Researcher: The target is a DUF559 domain-containing protein from Pyramidobacter.

Target sequence: MLKNDFAKSISKNTDESFELEFAFAAPERRWRADIAFPRVKVAVEIDGGTWTLGRHNRPGSVLKDMEKGNGYATRGWLVFHAPWEWIEDGEKVSELKEAVCKAIEKRQIEIFYGLGR

Starting minibinder sequence: SAVIEFMKEFERFKGDPEDVEEFIEKFKKEKGNAGKFFDPEIYELLKRAALKRYEEIYRRRRR

A model of the two together, with the target as the first chain:
Amino acid sequence: MLKNDFAKSISKNTDESFELEFAFAAPERRWRADIAFPRVKVAVEIDGGTWTLGRHNRPGSVLKDMEKGNGYATRGWLVFHAPWEWIEDGEKVSELKEAVCKAIEKRQIEIFYGLGR
Amino acid sequence: SAVIEFMKEFERFKGDPEDVEEFIEKFKKEKGNAGKFFDPEIYELLKRAALKRYEEIYRRRRR
Repeated sequence: MLKNDFAKSISKNTDESFELEFAFAAPERRWRADIAFPRVKVAVEIDGGTWTLGRHNRPGSVLKDMEKGNGYATRGWLVFHAPWEWIEDGEKVSELKEAVCKAIEKRQIEIFYGLGR
Repeated sequence: SAVIEFMKEFERFKGDPEDVEEFIEKFKKEKGNAGKFFDPEIYELLKRAALKRYEEIYRRRRR
């Protein structure tokens, strides 16, 4: 619900289509991006809970996060991470939206003019 | 978005290379009046990319 409204706002401002729970590594892996803009390969991961320090002490969880992060990187994705608390904070959500929109627009320009890297 | 619209309209621009900056500034002003305009970094990137592409096309036509 909040995730969808956030993605819609970015999509409206950039004219870039989005998908929720996007399988960016199918069929090789079951990883899903919370919010994805697949054409420009920009994703936003909304991490749960304000207690990430206490919840991230488990070695298996950290390794899985690293592996998924590398999965994004090798596939050319630009990934934003934010706790859900930022999505509910008017100032933080505006800062994140601006950053994501800017990243999308940069990639739109790069794709259109063939500036690829 | 303003970026997408600009890119499509600029492909139809047929003026001299010296007129490109005026075209871009006119477009920016029009979209600013609609409530949002380019982030300065996005504007500069778009301007450089468009000018570079146009000069390449223009040079080929004139040689």

Modeller: All structures and binding outcomes here are computed predictions, with no measurements behind them.

Researcher: What does R12->K do for the binder?

Modeller: It is predicted to be harmless, with no gain, so the starting design remains the parent, the best design so far. Neither arginine nor lysine makes lasting contact with the target from this spot in helix 1, and the charge is preserved.

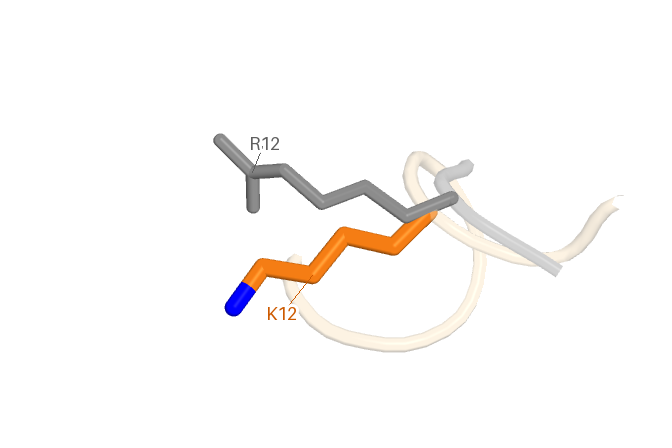
R12->K, with the old side chain gray and the new one orange; target residues, blue in close-ups, are too distant to appear here. In every panel, a dashed line is a polar contact in that particular model; the text goes by what most predictions agree on, which may be fewer bonds.

Researcher: How about S1->Y + F10->L + L46->H + A50->K?

Modeller: That is a predicted loss. In the parent, S1 hydrogen-bonds to the target's T14 and D15, L46 rests against target I109, and F10 and A50 just graze target Y113. Polar replacements may suit those hydrophobic neighbours poorly, but the variant cannot be placed reliably, and no change can be singled out.

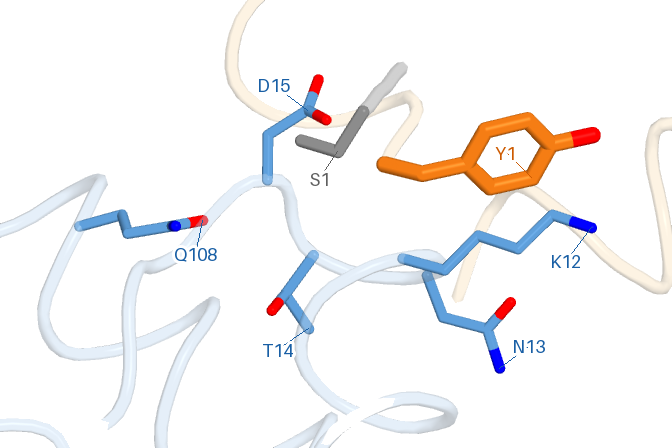
S1->Y, overlaid on the parent's pose, near target N13, T14 and D15.

Researcher: And E11->R + E41->M + I42->T + L46->M?

Modeller: These are predicted to be very harmful. In the parent's helix 3, E41 forms salt bridges with target K102 and K106, while I42 lies against both lysines and E105. Binder E11 and L46 touch target F112 and I109, respectively. The new contacts are uncertain, but removing the acid and shrinking its hydrophobic neighbour plausibly weakens the hold on the lysines.

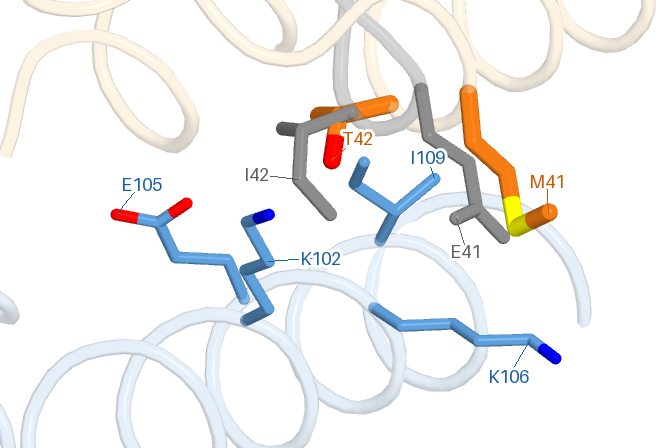
I42->T and E41->M beside target K102, E105, K106 and I109.

Researcher: What comes of F10->L + L46->V + A49->H + A50->V?

Modeller: A predicted loss, with no dependable model of the complex. All four positions face the target's I109 or Y113 in the parent. Larger side chains replacing the alanines may crowd Y113, and the two valines are less suited to a helix than the residues they replace.

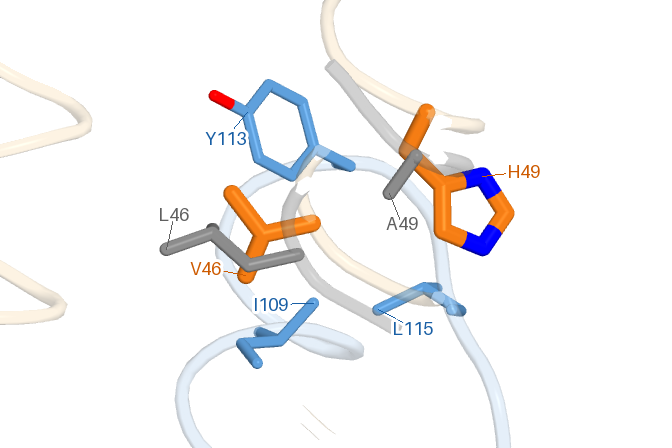
A49->H and L46->V with target I109, Y113 and L115.

Researcher: How does S1->D + M7->F + E41->H + A50->G fare?

Modeller: The predicted loss is large, and the binding arrangement is unresolved. The changes affect S1's hold on target T14 and D15, M7's fit against target Q108, F112 and Y113, and E41's salt bridges. Aspartate might also be repelled by D15, and glycine could loosen helix 3.

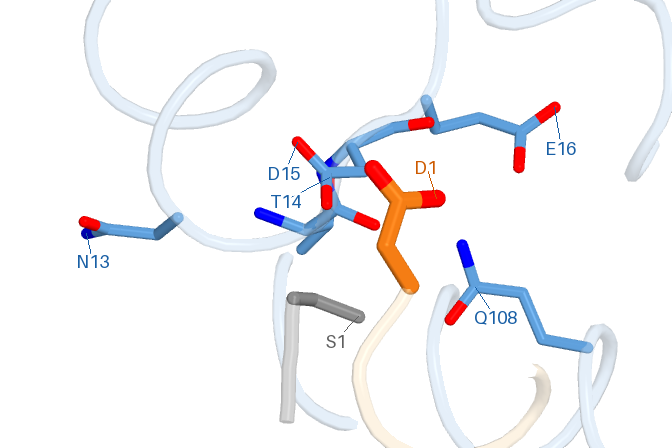
S1->D, overlaid on the parent's pose, near target T14, D15 and E16.

Researcher: What about E41->R alone?

Modeller: It is predicted to be harmful. The parent's glutamate pairs with target K102 and K106, so arginine would bring a positive charge to an already positive patch. Its placement is uncertain, but this single change supports the inference that an acid belongs here.

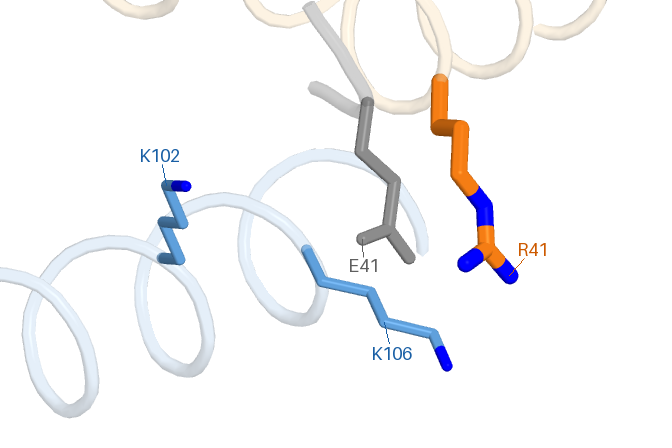
E41->R beside target K102 and K106.

Researcher: And L46->M by itself?

Modeller: This is predicted to be neutral, so leucine stays. Methionine leans on target I109 as leucine does, suggesting that either hydrophobic side chain serves. It also seems unlikely to explain, by itself, the large loss in the earlier trial that includes it.

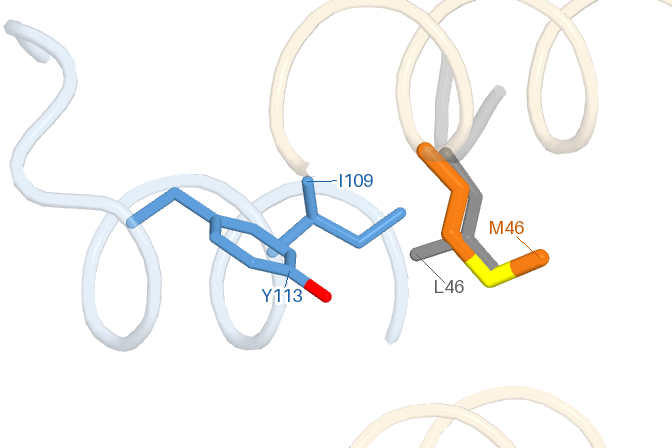
L46->M next to target I109 and Y113.

Researcher: Does F37->Y make a difference?

Modeller: Essentially none is predicted, and the parent stands. This binder loop residue has no persistent contact with the target, with or without the added hydroxyl.

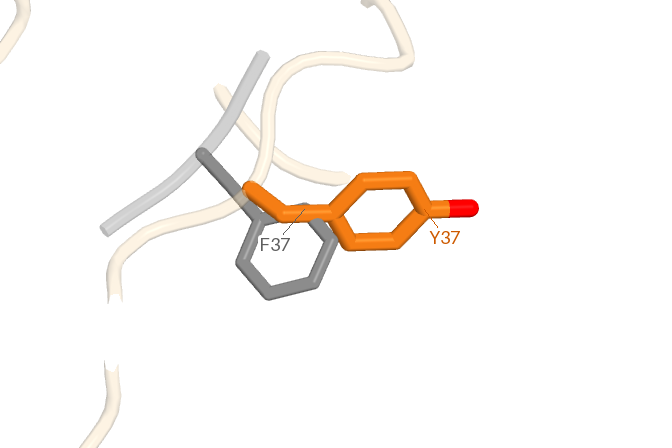
F37->Y, with no target residue near enough to show.

Researcher: What happens with V3->L?

Modeller: It brings a predicted gain and enters the parent. Both side chains sit in helix 1 against target E105 and I109, but leucine reaches farther and favors a helix, either of which could help. Elsewhere, binder R53 gains a hydrogen bond to the backbone of target F112, while binder I4 eases away from target Q108.

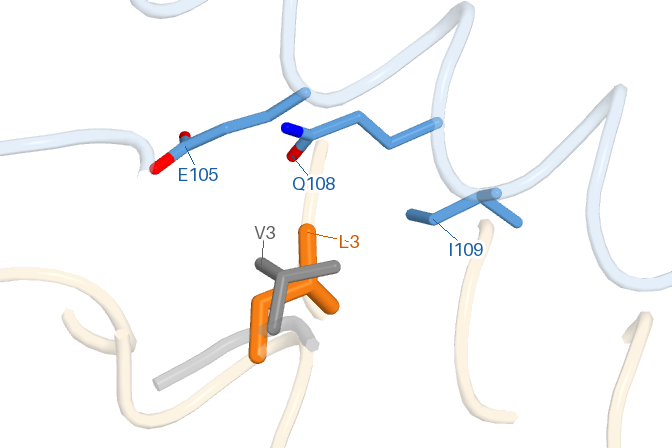
V3->L among target E105, Q108 and I109.

Researcher: On that parent, what of M7->W + I42->R + L45->W + R53->F?

Modeller: A large loss is predicted. The parent's M7 and L45 both touch target I109, where tryptophans may be too bulky. Arginine at 42 would face target K102 and K106, and phenylalanine cannot make R53's side-chain hydrogen bond. Without a trustworthy bound structure, these remain possibilities.

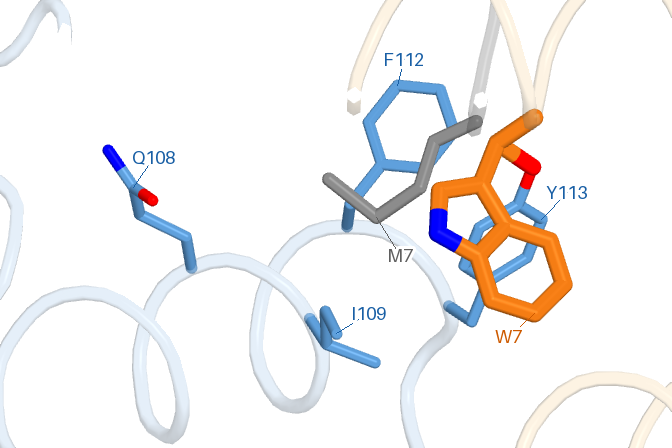
M7->W with target Q108, I109, F112 and Y113.

Researcher: How about A2->P + F27->L + L45->Y + R53->H?

Modeller: Together they are predicted to be helpful, and all four carry forward. Y45 keeps leucine's contacts with target K106 and I109, and also reaches E110 with a hydrogen bond. H53 stays against target Y113 but lacks arginine's bond to F112. Positions 2 and 27 make no lasting target contact before or after.

The binder's F10, L46 and A50 now settle against Y113 as M7 leaves it, and E41 loses its packing against target K102. Tyrosine's combination of a ring and a polar tip is an appealing explanation, though the trial does not isolate it.

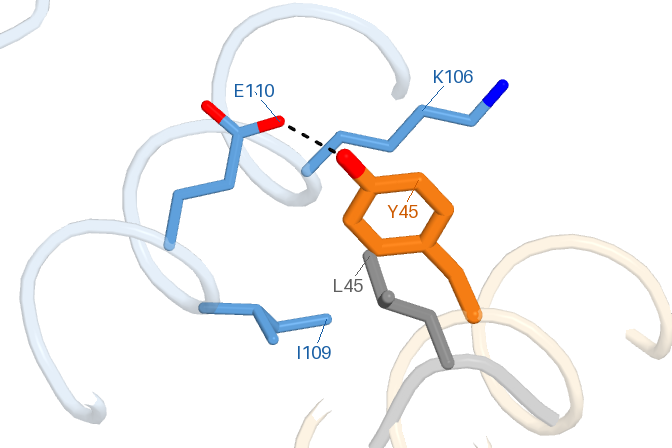
L45->Y beside target K106, I109 and E110.

Researcher: What does I4->T + E11->R + L46->K + A50->Q do?

Modeller: It is predicted to be very harmful. In the parent, I4 only skims the target, E11 touches target F112, and L46 and A50 help cover target I109 and Y113. Lysine and glutamine may be poor partners for that hydrophobic surface, although the variant's contacts cannot be established.

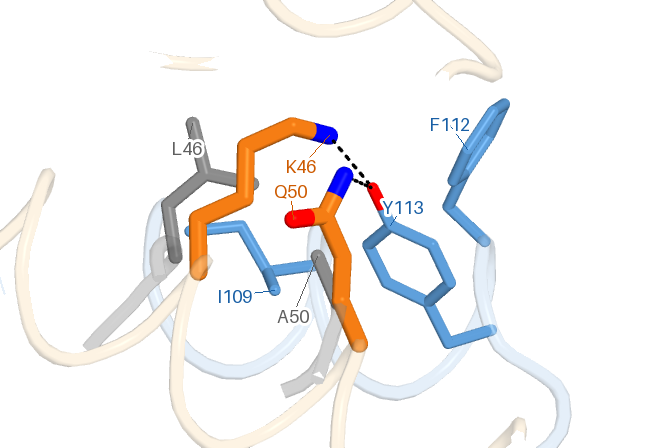
L46->K and A50->Q near target I109, F112 and Y113.

Researcher: And E11->A + F38->I + L51->I + R62->H?

Modeller: That set gives a predicted gain and becomes the parent. Where E11 presses against target F112, alanine only brushes it. Positions 38 and 62 in loops and 51 in helix 3 have no regular target contact in either form. Removing a charge beside an aromatic ring might help, but the contacts offer no clear explanation.

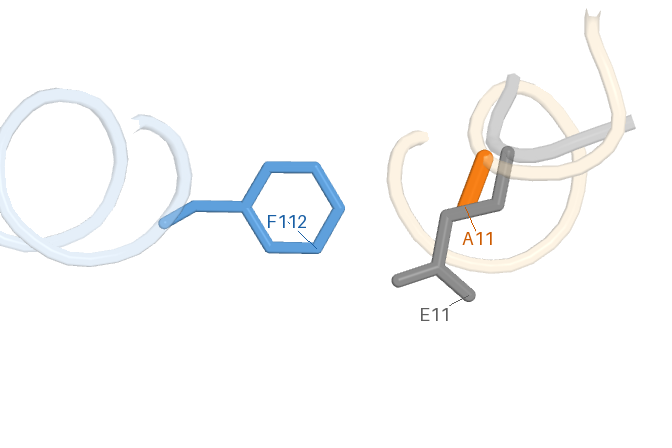
E11->A next to target F112.

Researcher: What is the outcome of S1->Q + A11->L + Y45->Q + H53->Y?

Modeller: A large predicted loss, with no reliable placement on the target. Glutamine at 45 gives up the ring that spans target K106, I109 and E110. The other changes add bulk near target T14 and D15, F112, and Y113, respectively, so crowding could contribute too.

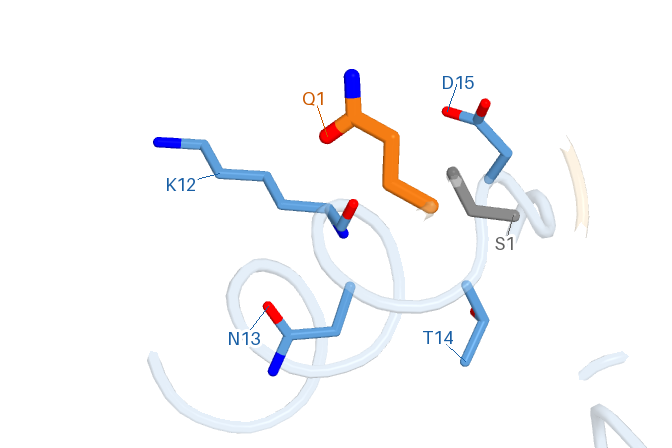
S1->Q near target K12, N13, T14 and D15.

Researcher: How does S1->R + D39->E + Y45->E + L46->A compare with the parent?

Modeller: It is predicted to be severely harmful. The parent's S1 holds target D15, and its loop residue D39 forms a salt bridge with target K102; longer side chains might disturb both. Glutamate at 45 could repel target E110, and alanine at 46 would cover less of I109 and Y113. The modelled complex is too uncertain to confirm any of this.

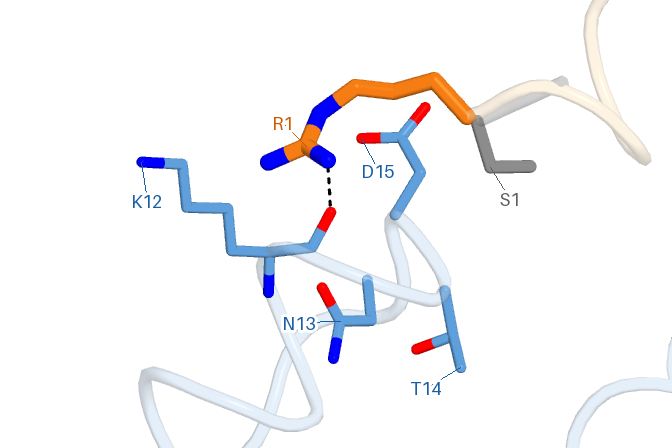
S1->R near target K12, N13, T14 and D15.

Researcher: What about F10->V?

Modeller: The change is predicted to be helpful and is kept. In this parent, the helix 1 phenylalanine only grazes target Y113, and valine does the same, so the contacts do not account for the gain.

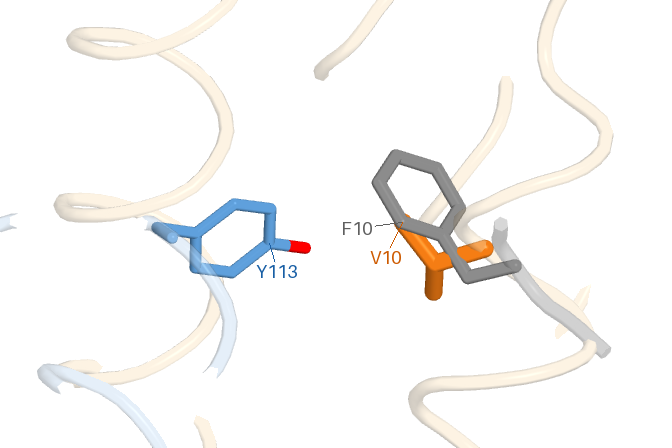
F10->V beside target Y113.

Researcher: And L3->V + N33->K + Y45->K + H53->N?

Modeller: The prediction is a large loss, with the binder's position unclear. Valine reverses the earlier helpful change beside target E105 and I109. Lysine replaces Y45's ring with a positive charge near target K106, and asparagine removes the histidine ring lying against target Y113. Any of these could matter, while the parent's N33 sits in a loop without stable target contact.

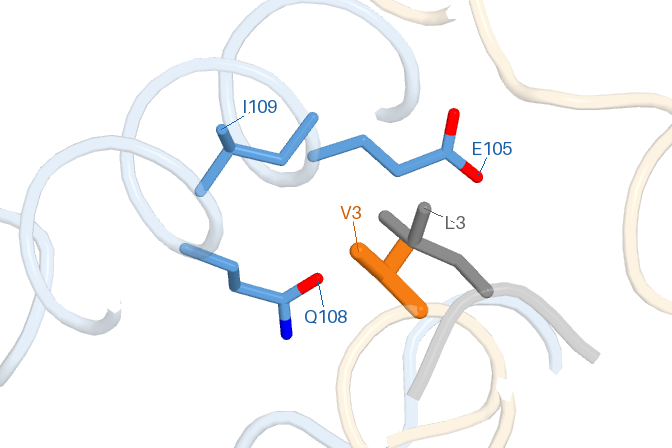
L3->V among target E105, Q108 and I109.

Researcher: What does R48->E do?

Modeller: It is predicted to be harmless but offers no gain, so it is not kept. Although position 48 is in helix 3, neither side chain consistently engages the target, which may be why reversing the charge is tolerated here, unlike at 41.

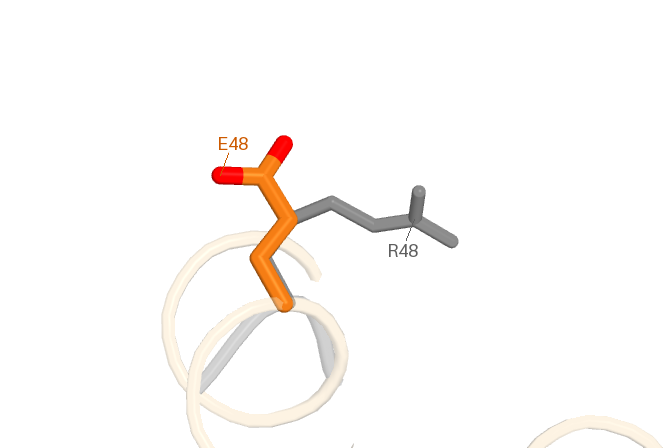
R48->E, with no target residue near enough to show.

Researcher: Which design is best overall?

Modeller: The one combining V3->L, then A2->P + F27->L + L45->Y + R53->H, then E11->A + F38->I + L51->I + R62->H, and finally F10->V. It represents a large predicted gain over the start, and its interface is modelled with confidence.

Final sequence: SPLIEFMKEVARFKGDPEDVEEFIEKLKKEKGNAGKFIDPEIYEYLKRAAIKHYEEIYRRRHR

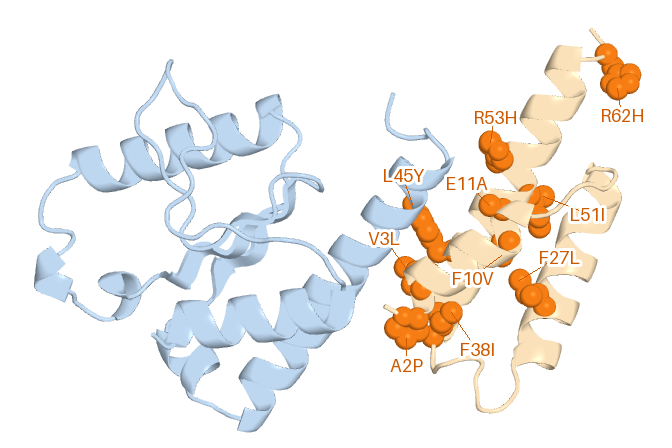
The final complex, with the target pale blue, the binder pale orange and side chains that differ from the start as orange spheres.

Researcher: So what does this target want from a binder?

Modeller: The predictions favor hydrophobic cover over the target's helical I109, F112 and Y113, with matching polar groups alongside. Binder helix 1 supplies L3, preferred over valine, together with M7 and A11. Helix 3 supplies leucine at 46, where methionine is also tolerated, and A49, A50 and H53 against Y113. Tyrosine at 45 both covers I109 and hydrogen-bonds to target E110. Valine is favored over phenylalanine at 10, for unclear reasons.

At the target's K102 and K106, the favored design offers the acids D39 and E41, with I42 against the lysines. A small serine at binder position 1 meets target T14 and D15.

The clearest thing to avoid is a positive charge at 41. More tentatively, since the evidence comes from combined changes, the predictions disfavor polar or charged residues at 42 and 46, replacing the tyrosine at 45, and added bulk at 1, 7, 49 and 50.